Reading a Charged Loop: A Nanobody and a Bacterial Heme-Binding Protein

A proline on a loop, directly following two arginines, gives this site its character: a small, rigid, greasy surface beside strong positive charge. It belongs to a bacterial heme-binding protein, the target here, and the binder is a nanobody of 125 residues. Every structure and every verdict below is the output of a computation, not a laboratory measurement, so whether any of these proteins truly binds is unknown.

Target, heme-binding protein: MKTKQVITLDDAKRVAAAARAEAAGNHWDVVIAIVDEGGHLKYFEREDAMIGSIEVAIAKAKSALLFRRPSKLWEDKVVAGNSGCLSMPGVLATEGGLPLIIGDDVVGAIGVSGVKSSEDGQVAAAGAKAL
Binder, starting nanobody: QVQLVESGGGSVQAGGSLRLSCAASGSISNFNFMGWFRQAPGKEREGVAALNVDDGSTYYANSVKGRFTVSLDNAKNTVYLQMNSLKPEDTALYYCAAANYKILDRLSPGLYNYWGQGTQVTVSA

Residues are numbered sequentially along each chain shown, not by an antibody scheme. On the target, Arg68, Arg69 and Pro70 lie in a loop that leads into a helix carrying Leu73. Leu98, Ile101 and Val106 sit on strands, with Asp104 in a loop between them, and Lys129 lies on another helix.

The nanobody meets this surface mostly with its third binding loop, CDR3. In the starting model, Tyr101 rests against the target's Pro70 and Leu98, Lys102 lies along Ile101, and Leu104 nestles among Arg68, Ile101, Asp104 and Val106. Arg106 forms a salt bridge with Asp104, while Leu111 covers Arg69, Pro70 and Leu73. From CDR1, the backbone of Ser29 hydrogen-bonds to Lys129. This is the first working design.

1. The first candidate carries two CDR3 mutations, glutamine in place of Ile103 and asparagine in place of Asp105. Together they are predicted to impair binding severely. In the working design, Ile103 only grazes the target's Ile101, and Asp105 has a light contact with Arg69. The model cannot place either new side chain with confidence. One likely factor is charge, since asparagine lacks the negative charge that suits a neighboring arginine. The working design is unchanged.

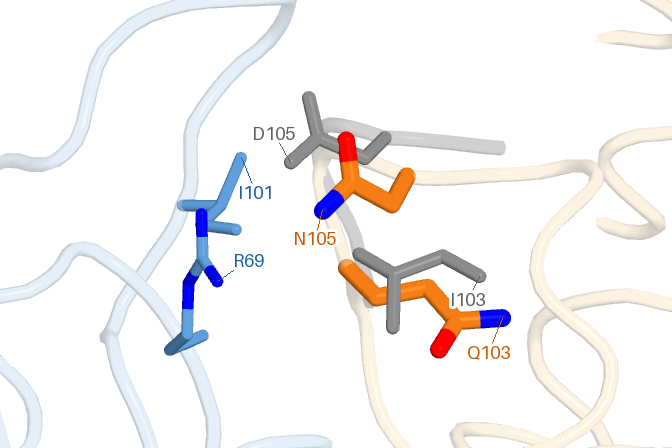
The mutations Ile103 to glutamine and Asp105 to asparagine, with the old side chains in gray, the new ones in orange and the target's Arg69 and Ile101 in blue. Each close-up shows one of several predicted models, with close polar atoms joined by dashes; some don't hold up in repeat predictions, and the text doesn't count them.

2. Glutamic acid in place of Gly110 and aspartic acid in place of Asn113 come next, both toward the end of CDR3. The pair is predicted to improve binding clearly. Gly110 has only a faint contact with the target's Leu73, and Asn113 has no lasting one. Glu110 now lies against Leu73 and forms a salt bridge with Lys77, while Asp113 forms another with Lys72. Two acids facing two lysines probably explain the gain, though their shares cannot be separated. Both mutations enter the working design.

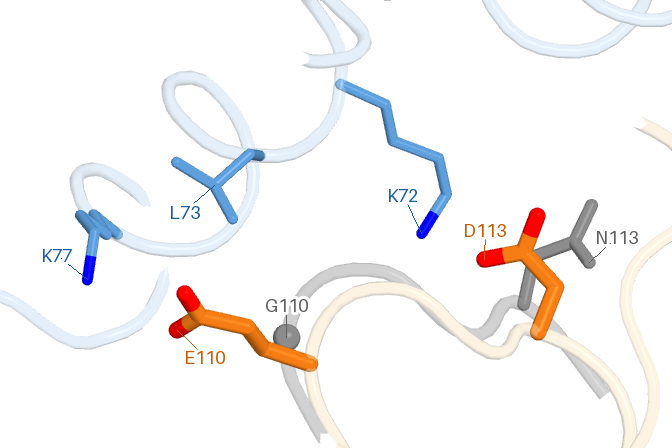
The mutations Gly110 to glutamic acid and Asn113 to aspartic acid, near the target's Lys72, Leu73 and Lys77.

3. This candidate has methionine in place of Tyr101 and valine in place of Lys102, neighbors in CDR3. Binding is predicted to be severely impaired. Before the change, Tyr101 covers the target's Pro70 and Leu98, and the side chain of Lys102 hydrogen-bonds to the backbone of Ile101 while also lying against that residue. Neither replacement settles into a trustworthy position. Methionine has no aromatic ring and valine cannot form a side-chain hydrogen bond, which may be why the pair fails to substitute. The working design stands.

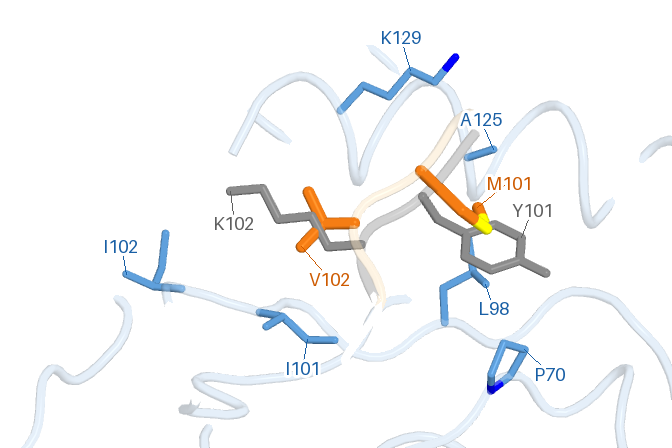
The mutations Tyr101 to methionine and Lys102 to valine, with the target's Pro70, Leu98, Ile101, Ile102, Ala125 and Lys129.

4. Phenylalanine in place of Asn100 is combined with alanine in place of Arg106, again in CDR3. The model predicts a severe loss of binding. Asn100 merely brushes the target's Ala125, and Phe100 merely brushes Lys129. Arg106 matters more in the contacts: its side chain hydrogen-bonds to the backbone of Gly103 and pairs with Asp104, and Ala106 does neither. The hydrogen bond from Lys102 to Ile101 and the salt bridge between Asp105 and Arg69 also vanish. Loss of the charge at position 106 is a plausible cause, but the mutations are not tested apart. Neither is kept.

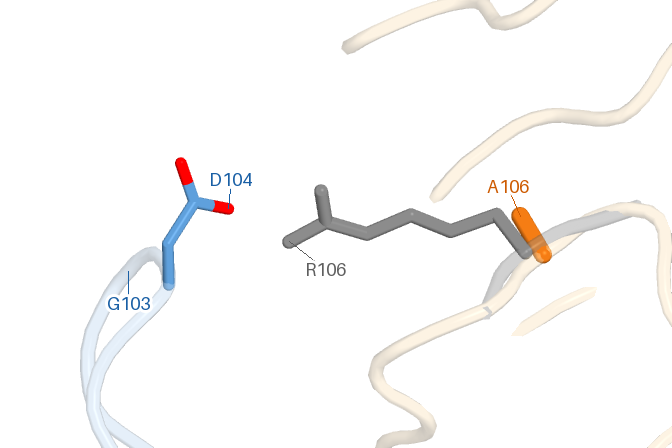
The mutation Arg106 to alanine, beside the target's Gly103 and Asp104.

5. Here arginine stands in place of Asn30 in CDR1, and tryptophan in place of Tyr101 in CDR3. This candidate, too, is predicted to impair binding severely. Trp101 keeps Pro70 and Leu98 and adds Pro99, and the binder's Asp54 gains a salt bridge with the target's Lys129. Against that, Lys102 loses its hydrogen bond to Ile101. Arg30 touches Lys129 as lightly as Asn30 does, but now sets positive charge beside positive charge, a possible cost. The contacts do not account for so large a drop. The working design remains as it is.

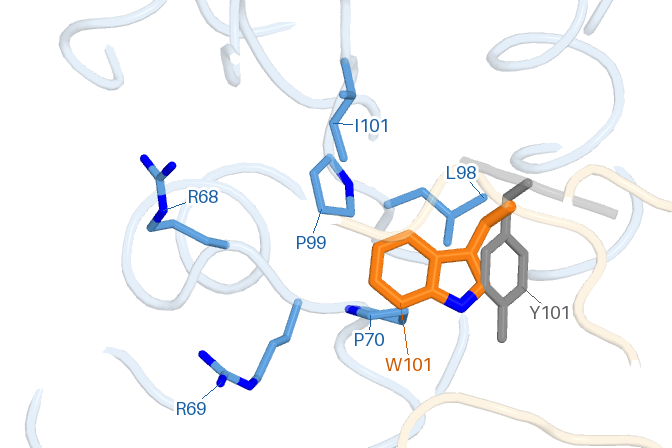
The mutation Tyr101 to tryptophan, among the target's Arg68, Arg69, Pro70, Leu98, Pro99 and Ile101.

6. In the next candidate, leucine takes the place of Asn100 and asparagine the place of Asp105. The prediction is again severely impaired binding. Leu100 finds no lasting contact, and Asn105 gives up the salt bridge that Asp105 makes with the target's Arg69. Glu110 picks up a salt bridge with Arg69 instead, and Tyr101 gains a hydrogen bond with Glu95 and contact with Ala125 but leaves Pro70. A missing negative charge at position 105 probably contributes. The mutations are set aside.

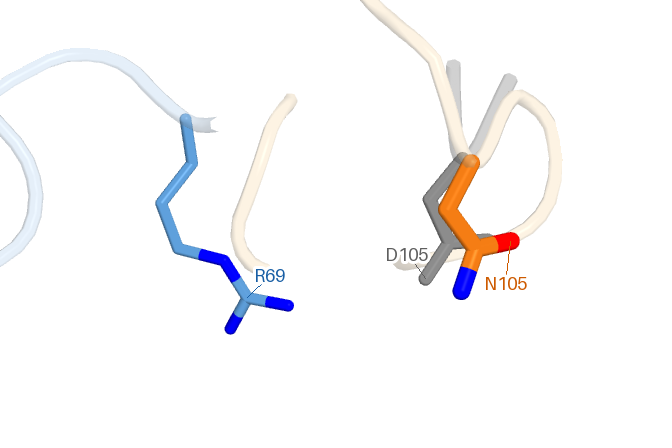
The mutation Asp105 to asparagine, facing the target's Arg69.

7. Leucine in place of Asn32, in CDR1, joins isoleucine in place of Leu111, in CDR3. Binding is predicted to be impaired, though less drastically. Asn32 makes no steady contact, whereas Leu32 lies against the target's Lys129. At position 111, contact moves from Leu73 to Pro70. One greasy contact replaces another and a new one appears, so the contacts give no clear reason for the loss. The working design carries on without either mutation.

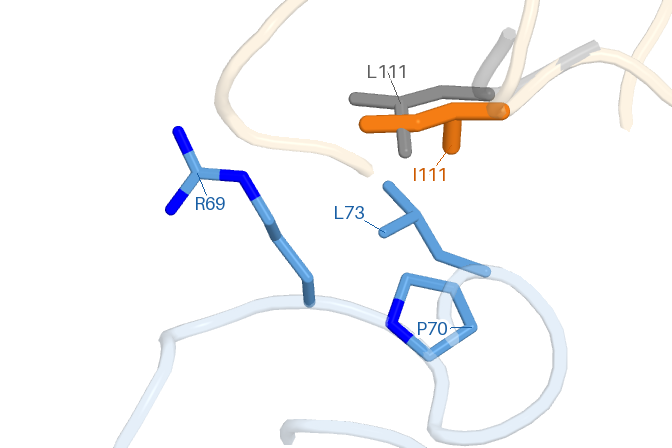
The mutation Leu111 to isoleucine, near the target's Arg69, Pro70 and Leu73.

8. Alanine in place of Asn32 is paired with glutamic acid in place of Asp105. This combination is predicted to improve binding clearly. Neither Asn32 nor Ala32 has a steady partner on the target, and Glu105 preserves the salt bridge with Arg69. Elsewhere, Lys102 loses its hydrogen bond to Ile101, and Leu104 loses Val106. Keeping the acid is at least compatible with the gain, but the contacts do not explain it, nor do they show which mutation matters. Both are carried forward.

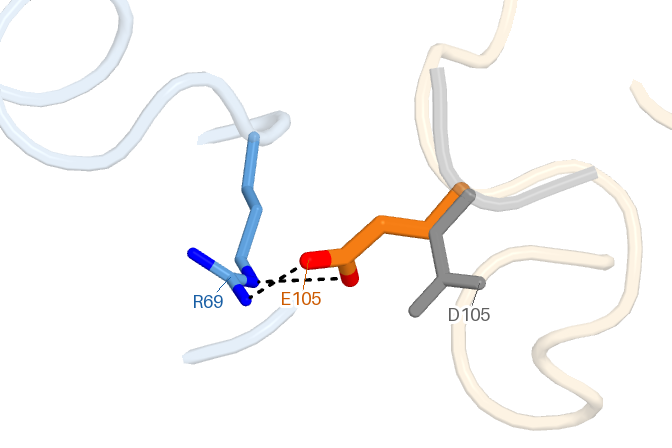
The mutation Asp105 to glutamic acid, opposite the target's Arg69.

9. Now methionine replaces Ile103 and valine replaces Leu111. Binding is predicted to be severely impaired, although many contacts look favorable. Met103 reaches the target's Pro70, Val111 stays on Leu73, Tyr101 gains a hydrogen bond with Glu95 and contact with Ala125, and Leu104 regains Val106. Glu110 does lose Leu73, while Asp113 no longer sits close to Asp76, which carries the same charge. Nothing in this balance explains the size of the loss. The working design is retained.

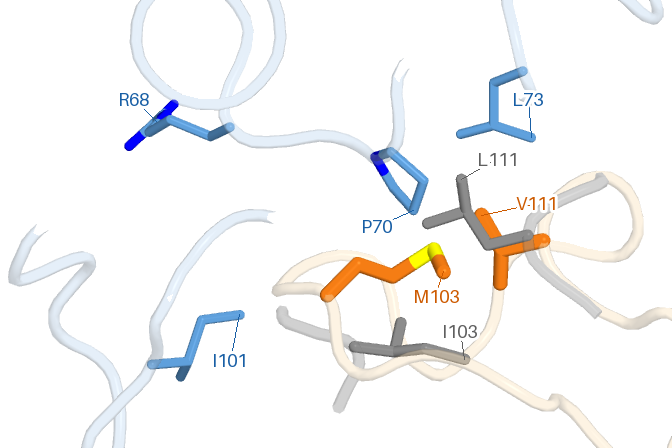
The mutations Ile103 to methionine and Leu111 to valine, with the target's Arg68, Pro70, Leu73 and Ile101.

10. Tryptophan in place of Tyr101 returns, this time with glycine in place of Glu110. The candidate is predicted to impair binding severely. Trp101 again covers Pro70, Leu98 and Pro99. Gly110, with no side chain to offer, abandons both Leu73 and the salt bridge with the target's Lys77. That lost charge pair is a reasonable suspect, yet the tryptophan may also contribute. Neither mutation is adopted.

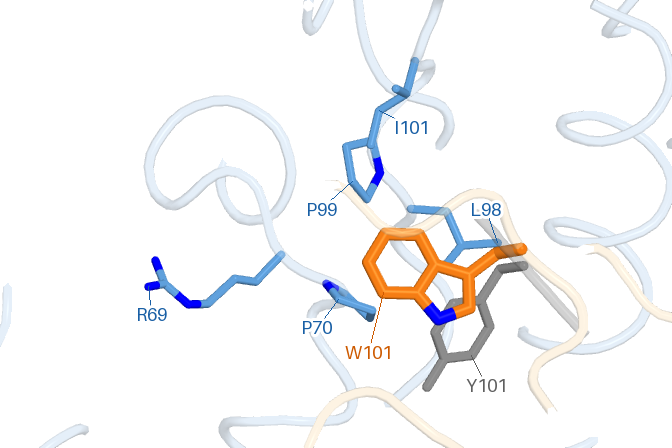
The mutation Tyr101 to tryptophan, with the target's Arg69, Pro70, Leu98, Pro99 and Ile101.

11. Phenylalanine in place of Tyr101 and asparagine in place of Asp113 make up this candidate, and binding is predicted to be impaired. Phe101 holds the same partners as tyrosine, Pro70 and Leu98. Asn113 loses its contact and salt bridge with the target's Lys72, although it also escapes the nearby like charge of Asp76. The neutral side chain's inability to pair with lysine likely weighs in, without excluding a cost from the phenylalanine. The working design does not change.

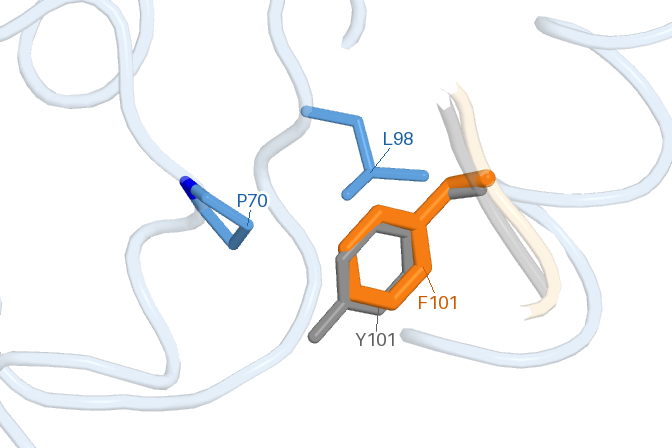
The mutation Tyr101 to phenylalanine, against the target's Pro70 and Leu98.

12. Two aspartic acids are introduced, one in place of Arg106 and one in place of Glu110. They are predicted to impair binding. Arg106 pairs with the target's Asp104 and hydrogen-bonds to the backbone of Gly103, and Asp106 keeps no steady contact. Asp110 retains the charge of Glu110 but is shorter, and only skims Leu73 and Lys77. Reversing the charge opposite Asp104 is probably unhelpful, though the two effects remain mixed. Both mutations are dropped.

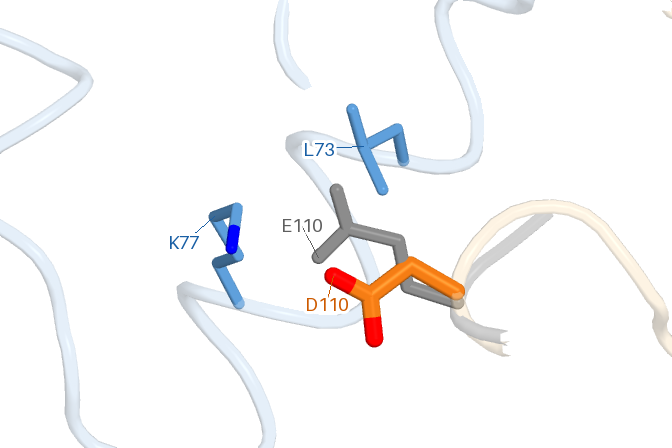
The mutation Glu110 to aspartic acid, near the target's Leu73 and Lys77.

13. Serine appears twice, in place of Tyr101 and in place of Leu104. Binding is predicted to be severely impaired. The working design has Tyr101 on Pro70 and Leu98, and Leu104 against the target's Arg68 and Asp104. Neither serine is positioned reliably by the model. Small and polar, serine offers little of the greasy surface that both original residues supply, a likely reason for the loss. The working design holds.

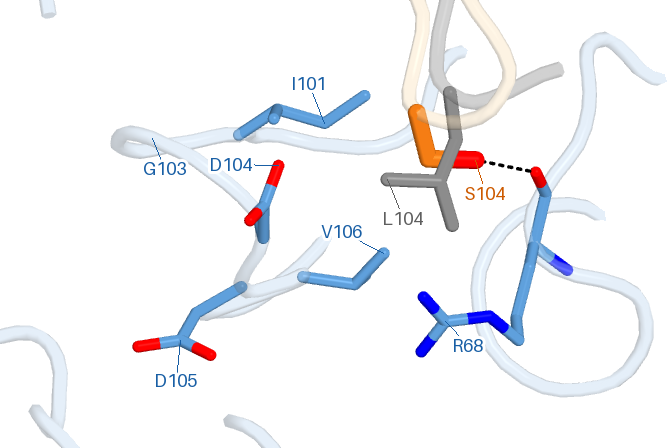
The mutation Leu104 to serine, among the target's Arg68, Ile101, Gly103, Asp104, Asp105 and Val106.

14. The following candidate combines phenylalanine in place of Tyr101 with lysine in place of Leu104. A severe impairment of binding is predicted, and the model leaves both new side chains without a dependable position. Lys104 would bring a positive charge to the neighborhood of the target's Arg68, a plausible source of trouble even with Asp104 close by. The pairing does not isolate it. Neither mutation passes into the working design.

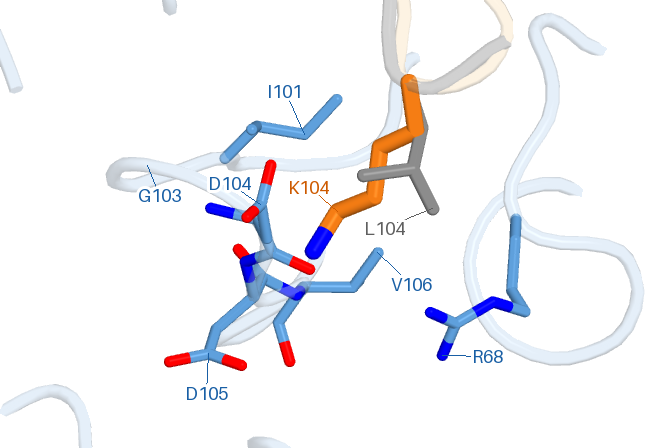
The mutation Leu104 to lysine, laid onto the earlier design's pose, with the target's Arg68, Ile101, Gly103, Asp104, Asp105 and Val106.

15. Threonine in place of Phe33, in CDR1, accompanies leucine in place of Ile103, in CDR3. The two are predicted to improve binding clearly. Position 33 has no steady contact before or after. Ile103 only grazes the target's Ile101, while Leu103 settles against Pro70, a greasy match that may help. It cannot be the whole story, because Met103 makes the same contact in a candidate that fares far worse. Both mutations join the working design.

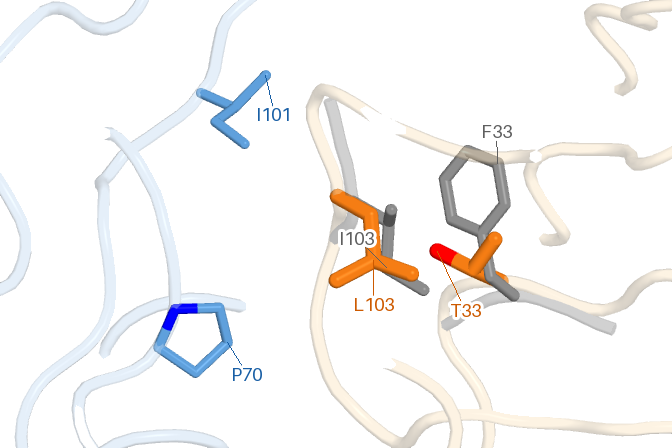
The mutations Ile103 to leucine and Phe33 to threonine, with the target's Pro70 and Ile101.

16. Proline is placed at two adjacent CDR3 positions, replacing Leu103 and Leu104. The prediction is severely impaired binding. Leu103 rests on the target's Pro70, and Leu104 on Arg68 and Asp104; the model finds no convincing position for either proline. Proline restricts the backbone, so the loop may no longer present itself in the same way. The mutations are not retained.

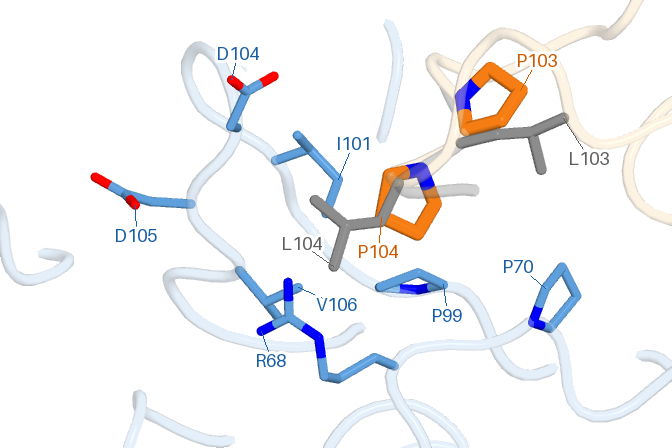
The mutations Leu104 to proline and Leu103 to proline, near the target's Arg68, Pro70, Pro99, Ile101, Asp104, Asp105 and Val106.

The best design overall is therefore the one that emerges from candidate 15. It carries Ala32, Thr33, Leu103, Glu105, Glu110 and Asp113, and is predicted to bind far better than the starting nanobody.

Best design: QVQLVESGGGSVQAGGSLRLSCAASGSISNFATMGWFRQAPGKEREGVAALNVDDGSTYYANSVKGRFTVSLDNAKNTVYLQMNSLKPEDTALYYCAAANYKLLERLSPELYDYWGQGTQVTVSA

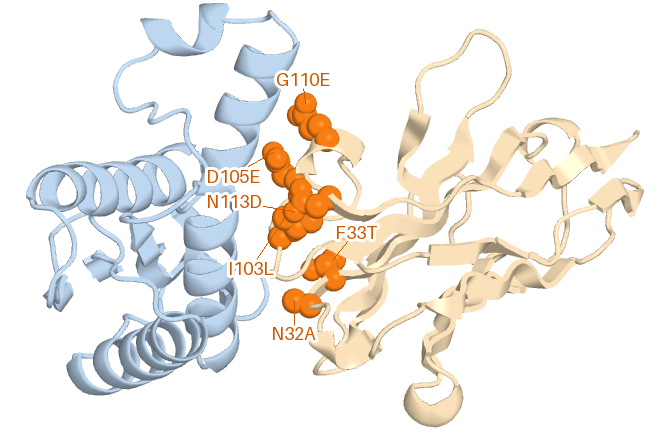
The whole complex, with the target in pale blue, the binder in pale orange and the side chains that differ from the starting design as orange spheres.

What this target wants from a binder, as far as the predictions go, is a CDR3 that alternates greasy and charged side chains to match the surface. At position 101 they favor tyrosine, lying on Pro70 and Leu98; every replacement sits in a losing pair, even those that keep these contacts. Leucine is favored at 103, 104 and 111, though each was varied only alongside another mutation.

Charge needs equal care. The predictions favor an acid at 105 for Arg69, glutamic acid at 110 for Lys77 and aspartic acid at 113 for Lys72, despite Asp76 nearby. They favor arginine at 106, opposite Asp104. Lys102 lies along Ile101 and is best left alone, on the evidence of a single paired test. In CDR1, Ser29 contributes through its backbone, while the gains that include Ala32 and Thr33 remain unexplained.

What the predictions advise against is neutralizing the acids, removing or reversing the charge at 106, and putting serine, lysine or proline at 104. They also warn against judging by contacts alone, since several candidates gain contacts and are still predicted to bind worse.